# Residue replacements in a minibinder against ParE

The target was the plasmid stabilization system protein ParE from Balneolaceae.

Target sequence: MSNLAFELDDAAEAEFYDIIEYYKQFDKELSLDFVKEFDDAVQRLMKFPKAGHPYLHQTQRIFLNRFPYAIVYKLYRDELIVVFAIMHMRRKPDYWEKRLNP

Starting binder sequence: QSIGQIFLKYGVPSSKGRKAVMILLKIENGQIEDDELEEKIELKELLIEVLERMIEQGASEEAIEIAIEAIESAIEAIKEQRQ

Structure prediction before any mutation:
Amino acid sequence: MSNLAFELDDAAEAEFYDIIEYYKQFDKELSLDFVKEFDDAVQRLMKFPKAGHPYLHQTQRIFLNRFPYAIVYKLYRDELIVVFAIMHMRRKPDYWEKRLNP
Amino acid sequence: QSIGQIFLKYGVPSSKGRKAVMILLKIENGQIEDDELEEKIELKELLIEVLERMIEQGASEEAIEIAIEAIESAIEAIKEQRQ
């Protein structure tokens, strides 16, 4: 039961870095706050992988508190979490779907 | 182009890349702590390894400068702690 692995899709990782640069142009402390909140969210996700809100294509979402982003992920066989998007809440709901089947 | 995107392009594992970017952000914000010396050294070593890959693969002068500036920041942060 403690064999849960974590992966971040390359496109989602690119989004992580893009969001950092976006906030850095306004306030570099805000960018650091985003990183800390993302890390906290991943820790909660790894602890409670089934608690996310159901979303498209059999994925789930958890939401950041201070930032308008959600972590879109899928749990495979209770063994692997893959994050497919760090999604701005105003983006098209399924823009990331091709990442499921590259 | 950012240092995080460079990490992704040059094959740095996600966990290492995200940790390194966090340490760099802490340095930039003046929020790096004295007890984070090992993290600063790890950051410097990663950046040098990435720079070597970038040079071998013909990275642009602009990308190389981003990596060099990050290395300089890490070195300065290490020096400030030891003084």

All structures and outcomes described here were computed, and none was tested experimentally.

## Trial 1: valine in place of Leu8, phenylalanine in place of Gly17

In the prediction, valine in place of the binder's Leu8 and phenylalanine in place of its Gly17 rendered it far less sticky toward the target. Leu8, in helix 1, had rested against target Asp10, Glu13 and Ala14, while Gly17, in helix 2, had grazed target Tyr17. The variant could not be docked reliably. Shortening the leucine, crowding the glycine site, or both may have been responsible. The starting design remained the incumbent.

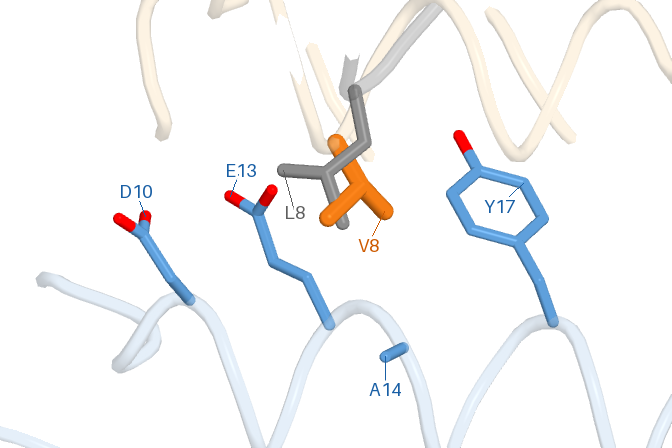
Valine in place of binder Leu8 near target Asp10, Glu13, Ala14 and Tyr17, with the old side chain gray, the new one orange and target residues blue. Each close-up shows one of several predicted models, with close polar atoms joined by dashes; only those that persist from model to model count as bonds in the text.

## Trial 2: phenylalanine in place of Leu25

Per the model, phenylalanine in place of Leu25 probably lowered affinity sharply. This helix 2 leucine had lain against target Ser31, Leu32 and Val35, and no dependable binding arrangement emerged without it. A rigid ring may fit poorly where a branched aliphatic side chain had nestled. Leu25 was retained.

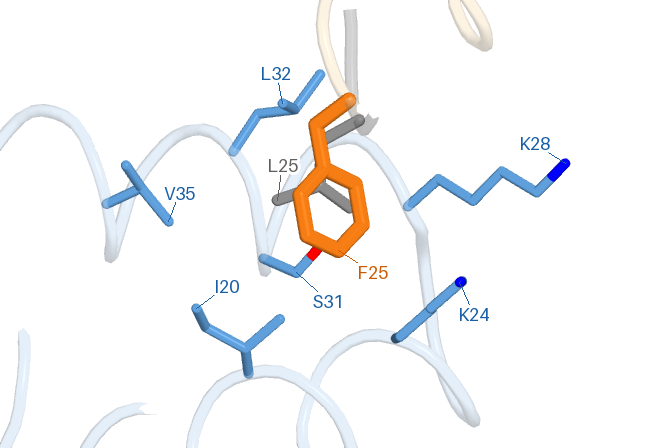
Phenylalanine in place of binder Leu25, with target Ile20, Ser31, Leu32 and Val35.

## Trial 3: isoleucine in place of Gly4

Isoleucine in place of Gly4 likely made the design a much looser binder than the incumbent, according to the model. The glycine, in helix 1, had only brushed target Tyr17, and the variant's placement was uncertain. A slight contact need not mean spare room: the absence of a side chain may have let this helix approach the tyrosine. The replacement was dropped.

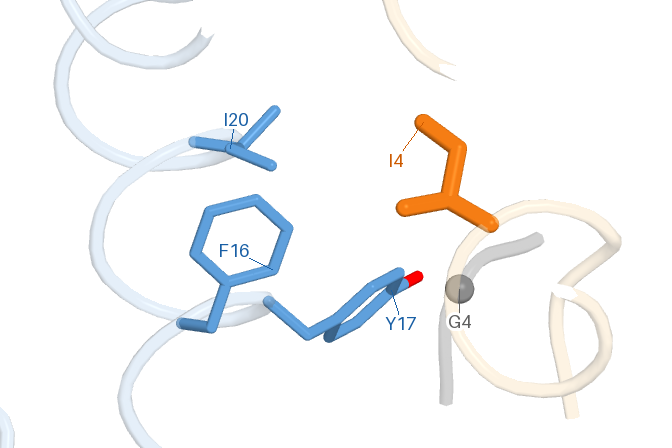
Isoleucine in place of binder Gly4, with target Phe16, Tyr17 and Ile20.

## Trial 4: serine in place of Gly17, lysine in place of Arg18

With serine in place of Gly17 and lysine in place of Arg18, predicted binding was greatly diminished. Gly17 had lightly touched target Tyr17. Its helix 2 neighbour Arg18 had packed against target Phe16, Tyr17 and Phe38, with a backbone hydrogen bond to Tyr17 and a salt bridge to Asp39. The variant gave no trustworthy complex. Lysine keeps the charge but lacks arginine's flat guanidinium group, although this trial could not separate that loss from the serine's effect. Neither replacement was kept.

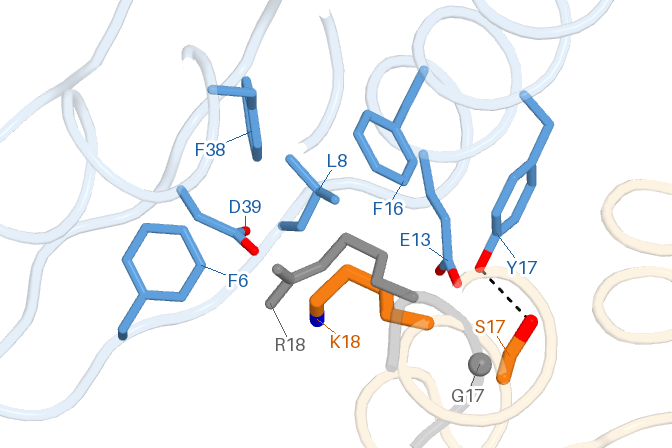
Lysine in place of binder Arg18 and serine in place of Gly17, with target Phe16, Tyr17, Phe38 and Asp39.

## Trial 5: lysine in place of Ile55

When lysine was introduced in place of Ile55, computed binding improved. Neither side chain at this helix 3 position made lasting contact with the target, so the contacts did not explain the gain. An indirect effect on the binder's fold or surface charge was possible. The Lys55 variant became the incumbent.

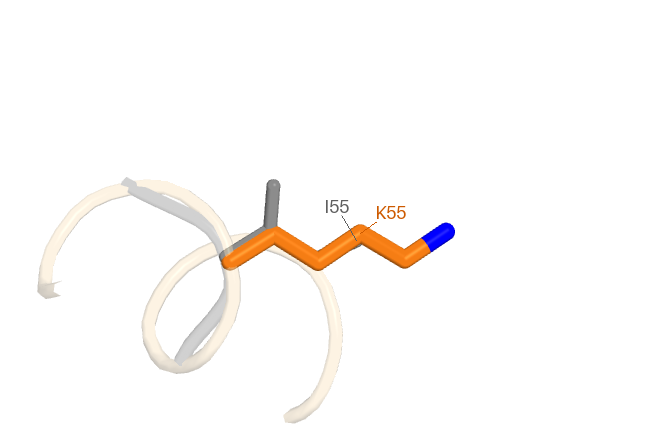
Lysine in place of binder Ile55, with no target residue near enough to be drawn.

## Trial 6: glutamate in place of Ser14

According to the prediction, the variant with glutamate in place of Ser14 bound far worse than the incumbent. The serine, in helix 2, had skimmed target Leu8, Glu13 and Tyr17. No convincing complex was obtained with glutamate, which plausibly brought both extra bulk and a repelling charge close to target Glu13. Ser14 stayed.

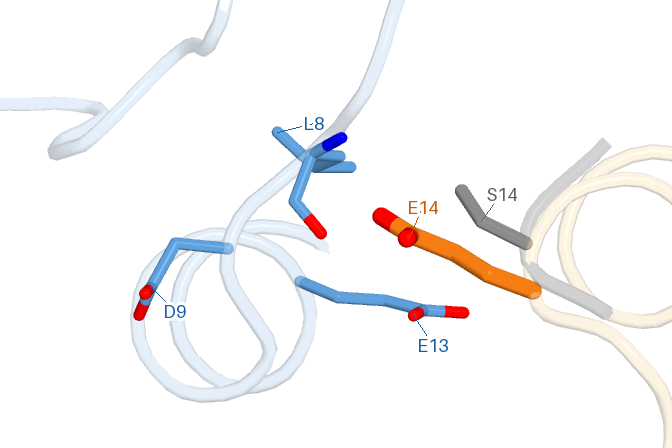
Glutamate in place of binder Ser14, laid onto the earlier design's pose, with target Leu8, Asp9 and Glu13.

## Trial 7: lysine in place of Leu8

Lysine in place of Leu8 rendered the modelled binder much less sticky toward the target. The lysine formed salt bridges with target Asp10 and Glu13 and still lay against Glu13, while binder Ser14 gained a hydrogen bond to that glutamate. However, the leucine's packing on target Asp10 and Ala14 disappeared, and binder Arg18 lost its packing on target Tyr17 and its salt bridge to Asp39. Exposed ion pairs apparently could not make up for the lost nonpolar fit and the disturbance elsewhere. The replacement was discarded.

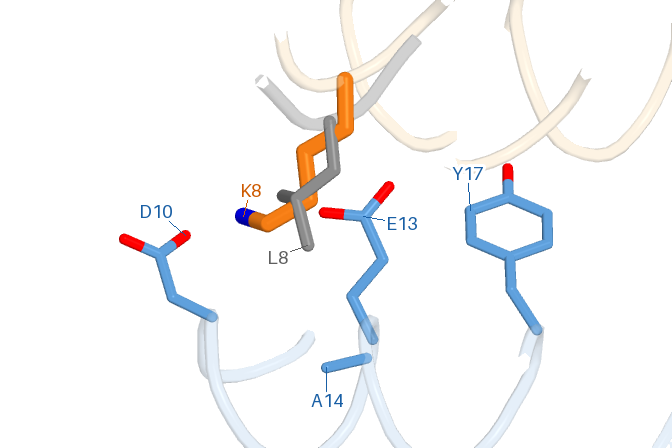
Lysine in place of binder Leu8, with target Asp10, Glu13, Ala14 and Tyr17.

## Trial 8: glutamate in place of Met22

Per the model, glutamate in place of Met22 probably caused a large drop in affinity. The methionine, in helix 2, had leaned on target Val35, and the variant found no well-defined position on the target. A carboxylate is costly to bury against valine and may also have been repelled by nearby target Asp39. Met22 was retained.

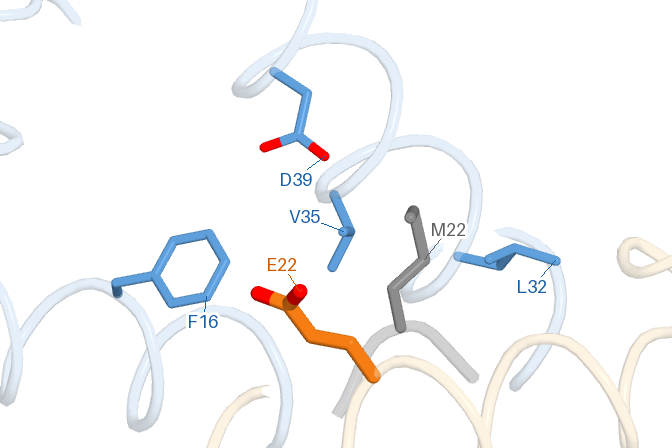
Glutamate in place of binder Met22, laid onto the earlier design's pose, with target Phe16, Leu32, Val35 and Asp39.

## Trial 9: tyrosine in place of Leu25, threonine in place of Asn29

Tyrosine in place of Leu25 with threonine in place of Asn29 likely gave a far looser binder, by the model's estimate. Leu25 had contacted target Ser31, Leu32 and Val35. Asn29, also in helix 2, had hydrogen-bonded to the backbone of target Lys28 and Glu29 and rested on Lys28 and Leu32. The variant's docking was unreliable. The result echoed phenylalanine at position 25, but the shorter threonine might also have failed to reach the target backbone. Both replacements were dropped.

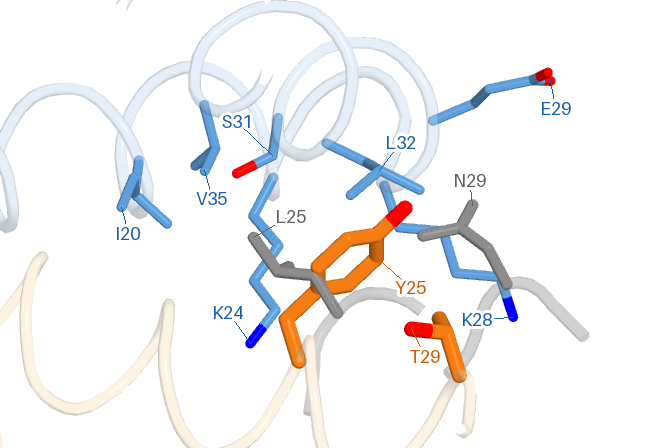
Tyrosine in place of binder Leu25 and threonine in place of Asn29, laid onto the earlier design's pose, with target Lys28, Glu29, Ser31, Leu32 and Val35.

## Trial 10: histidine in place of Gln5

With histidine in place of Gln5, predicted binding was enhanced. In the incumbent, this helix 1 glutamine had packed against target Ala14 and Tyr17 and hydrogen-bonded to Asp18 and the Ala14 backbone. Histidine gave up the Ala14 contacts but kept the bond to Asp18 and lay against both Tyr17 and Asp18. Its compact ring may have suited the site by combining a flat packing face with a hydrogen-bonding nitrogen. His5 joined Lys55 in the new incumbent.

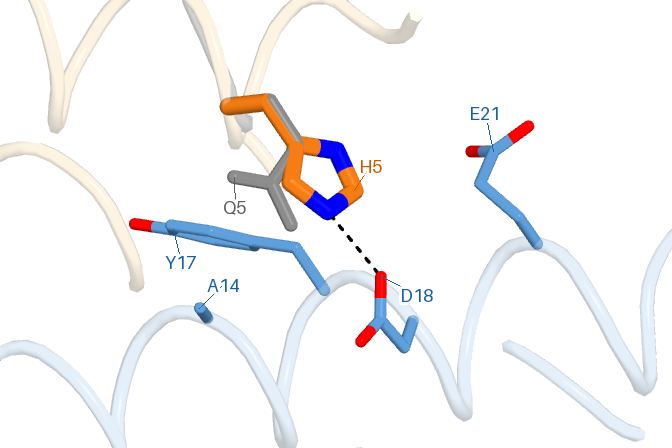
Histidine in place of binder Gln5, with target Ala14, Tyr17, Asp18 and Glu21.

## Trial 11: serine in place of Gly17

When serine alone was introduced in place of Gly17, computed binding stayed about the same. Serine turned a glancing contact with target Tyr17 into a hydrogen bond, and binder Leu25 gained packing on target Val35. Binder Arg18, however, lost its backbone hydrogen bond and packing with Tyr17, so the changes may have cancelled. This tolerance cast suspicion on the lysine in trial 4, although the background had since changed. The incumbent stood.

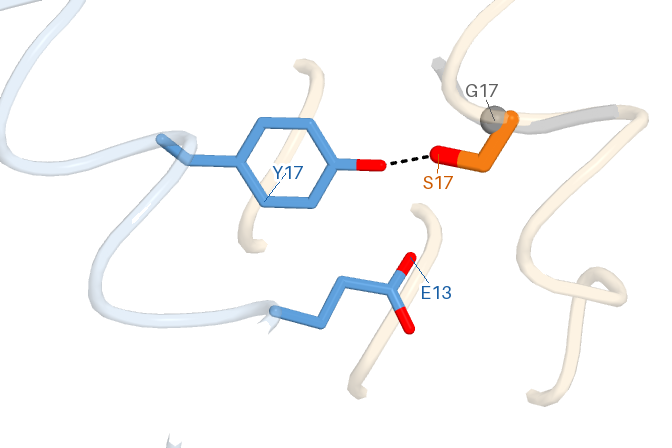
Serine in place of binder Gly17, with target Glu13 and Tyr17.

## Trial 12: asparagine in place of Gln31

According to the prediction, the variant with asparagine in place of Gln31 bound about as well as the incumbent. This loop glutamine had made only marginal contact with target Glu29, Leu32 and Lys36, and the shorter asparagine just reached Leu32. The position seemed to contribute little, and the replacement was not adopted.

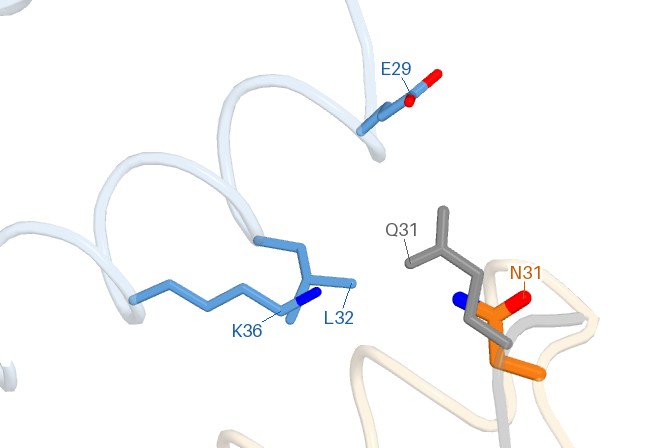
Asparagine in place of binder Gln31, with target Glu29, Leu32 and Lys36.

## Trial 13: histidine in place of Ser2 and of Leu25

Histidine in place of both Ser2 and Leu25 rendered the binder far less sticky in the prediction. Ser2, in the N-terminal loop, had rested on target Glu21, and Leu25 on target Ile20, Ser31 and Leu32. The model could not place the variant with confidence. A polar ring at position 25 would suit that largely nonpolar patch poorly, though a contribution from His2 could not be excluded. Neither was carried forward.

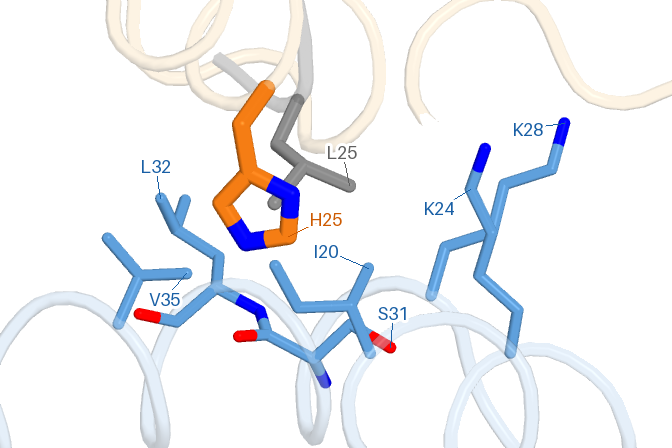
Histidine in place of binder Leu25, laid onto the earlier design's pose, with target Ile20, Ser31, Leu32 and Val35.

## Trial 14: isoleucine in place of Leu8, lysine in place of Gln31

Per the model, isoleucine in place of Leu8 with lysine in place of Gln31 probably left affinity essentially unaltered. Isoleucine kept the leucine's contacts with target Asp10, Glu13 and Ala14 and also reached Tyr17, while binder His5 gained packing on Ala14. Lys31 exchanged the glutamine's faint contacts for a salt bridge to target Glu29. Position 8 appeared to accept a similarly sized aliphatic residue, although opposing effects of the two replacements remained possible. The incumbent was unchanged.

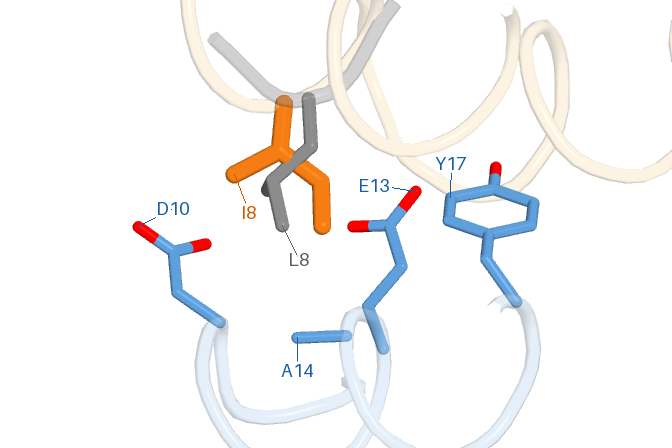
Isoleucine in place of binder Leu8, with target Asp10, Glu13, Ala14 and Tyr17.

## Trial 15: serine in place of Gly17, leucine in place of Lys40

Serine in place of Gly17 with leucine in place of Lys40 likely made a tighter binder than the incumbent, as modelled. Ser17 again hydrogen-bonded to target Tyr17, and binder Arg18 again lost its contacts with that residue. Position 40, in helix 3, had no persistent target contact before or after. Because serine alone had been neutral in the same incumbent, the gain pointed to Leu40, by itself or together with Ser17, for reasons the contacts did not reveal. Both replacements entered the incumbent.

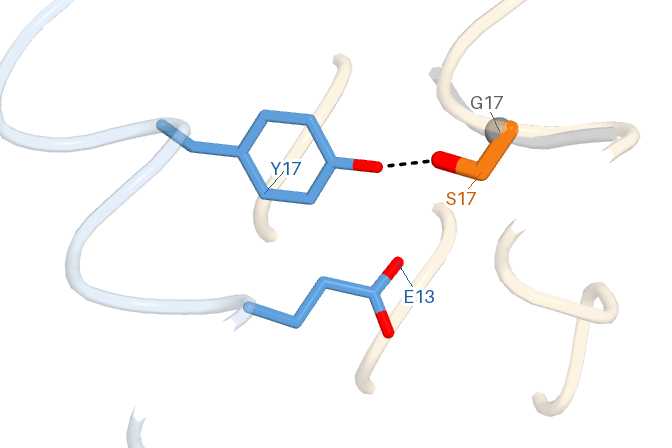
Serine in place of binder Gly17, with target Glu13 and Tyr17.

## Trial 16: phenylalanine in place of Arg18

With phenylalanine in place of Arg18, predicted binding was diminished. By now the arginine packed only against target Phe16, whereas phenylalanine also touched Val35, Phe38 and Asp39. Binder Gln31 gained a hydrogen bond to target Lys36, but binder Ser17 lost its bond to Tyr17. That loss, or the removal of a positive charge near target Asp39, may have outweighed the broader packing. Arg18 was retained.

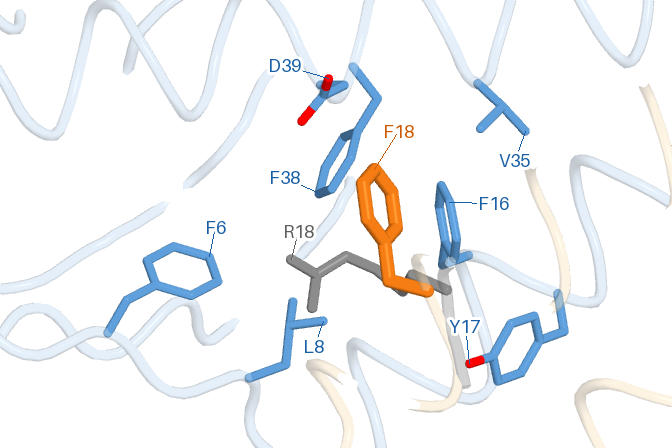
Phenylalanine in place of binder Arg18, with target Phe16, Tyr17, Val35, Phe38 and Asp39.

## Trial 17: phenylalanine in place of His5

When phenylalanine was introduced in place of His5, computed binding weakened greatly. The new ring still lay against target Tyr17 and Asp18 and also reached Ala14, but it could not hydrogen-bond to Asp18. Binder Leu25 also lost its packing on target Ile20. Since glutamine and histidine had both bonded to Asp18, the site appeared to need a polar partner for that carboxylate. His5 was kept.

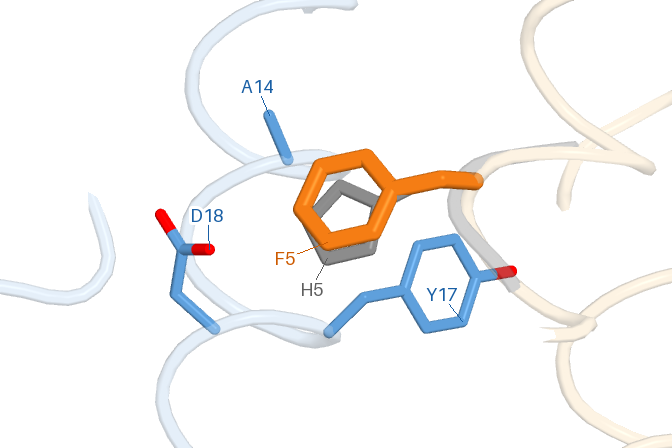
Phenylalanine in place of binder His5, with target Ala14, Tyr17 and Asp18.

## The final design

The best design carried histidine in place of Gln5, serine in place of Gly17, leucine in place of Lys40 and lysine in place of Ile55. It was predicted to bind far better than the starting design, with a confidently modelled interface.

Final binder sequence: QSIGHIFLKYGVPSSKSRKAVMILLKIENGQIEDDELEELIELKELLIEVLERMKEQGASEEAIEIAIEAIESAIEAIKEQRQ

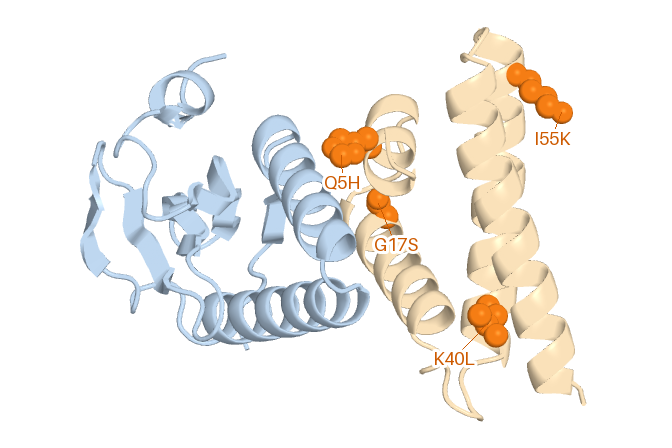
The whole final complex, with the target pale blue, the binder pale orange and side chains that differ from the start shown as orange spheres.

## What the predictions favored against ParE

Binder helices 1 and 2 carried the interface. In helix 1, the predictions favored a hydrogen-bonding side chain at position 5, preferably histidine, facing target Tyr17 and Asp18. Position 8 suited leucine, or apparently isoleucine, against target Asp10, Glu13 and Ala14. Small residues were preferred around target Tyr17: glycine at binder position 4, serine at 14, and glycine or serine at 17.

In helix 2, the predictions favored Arg18 beside target Phe16, Met22 on target Val35, and Leu25 against target Ile20, Ser31, Leu32 and Val35. Binder Asn29 bonded to the backbone of target Lys28 and Glu29 but was never varied alone. Binder Val21 on target Tyr17, Lys26 on Leu32 and Glu28 paired with Lys24 went untested. Loop position 31 seemed permissive, while Lys55 and Leu40, the latter tested only with Ser17, accompanied predicted gains without steady target contact.

The predictions disfavored rings at binder position 25, phenylalanine at 5 or 18, bulk at 4, glutamate at 14 or 22, and lysine at 8. Added salt bridges or wider packing did not ensure better predicted binding, particularly where they displaced a nonpolar fit or an existing hydrogen bond.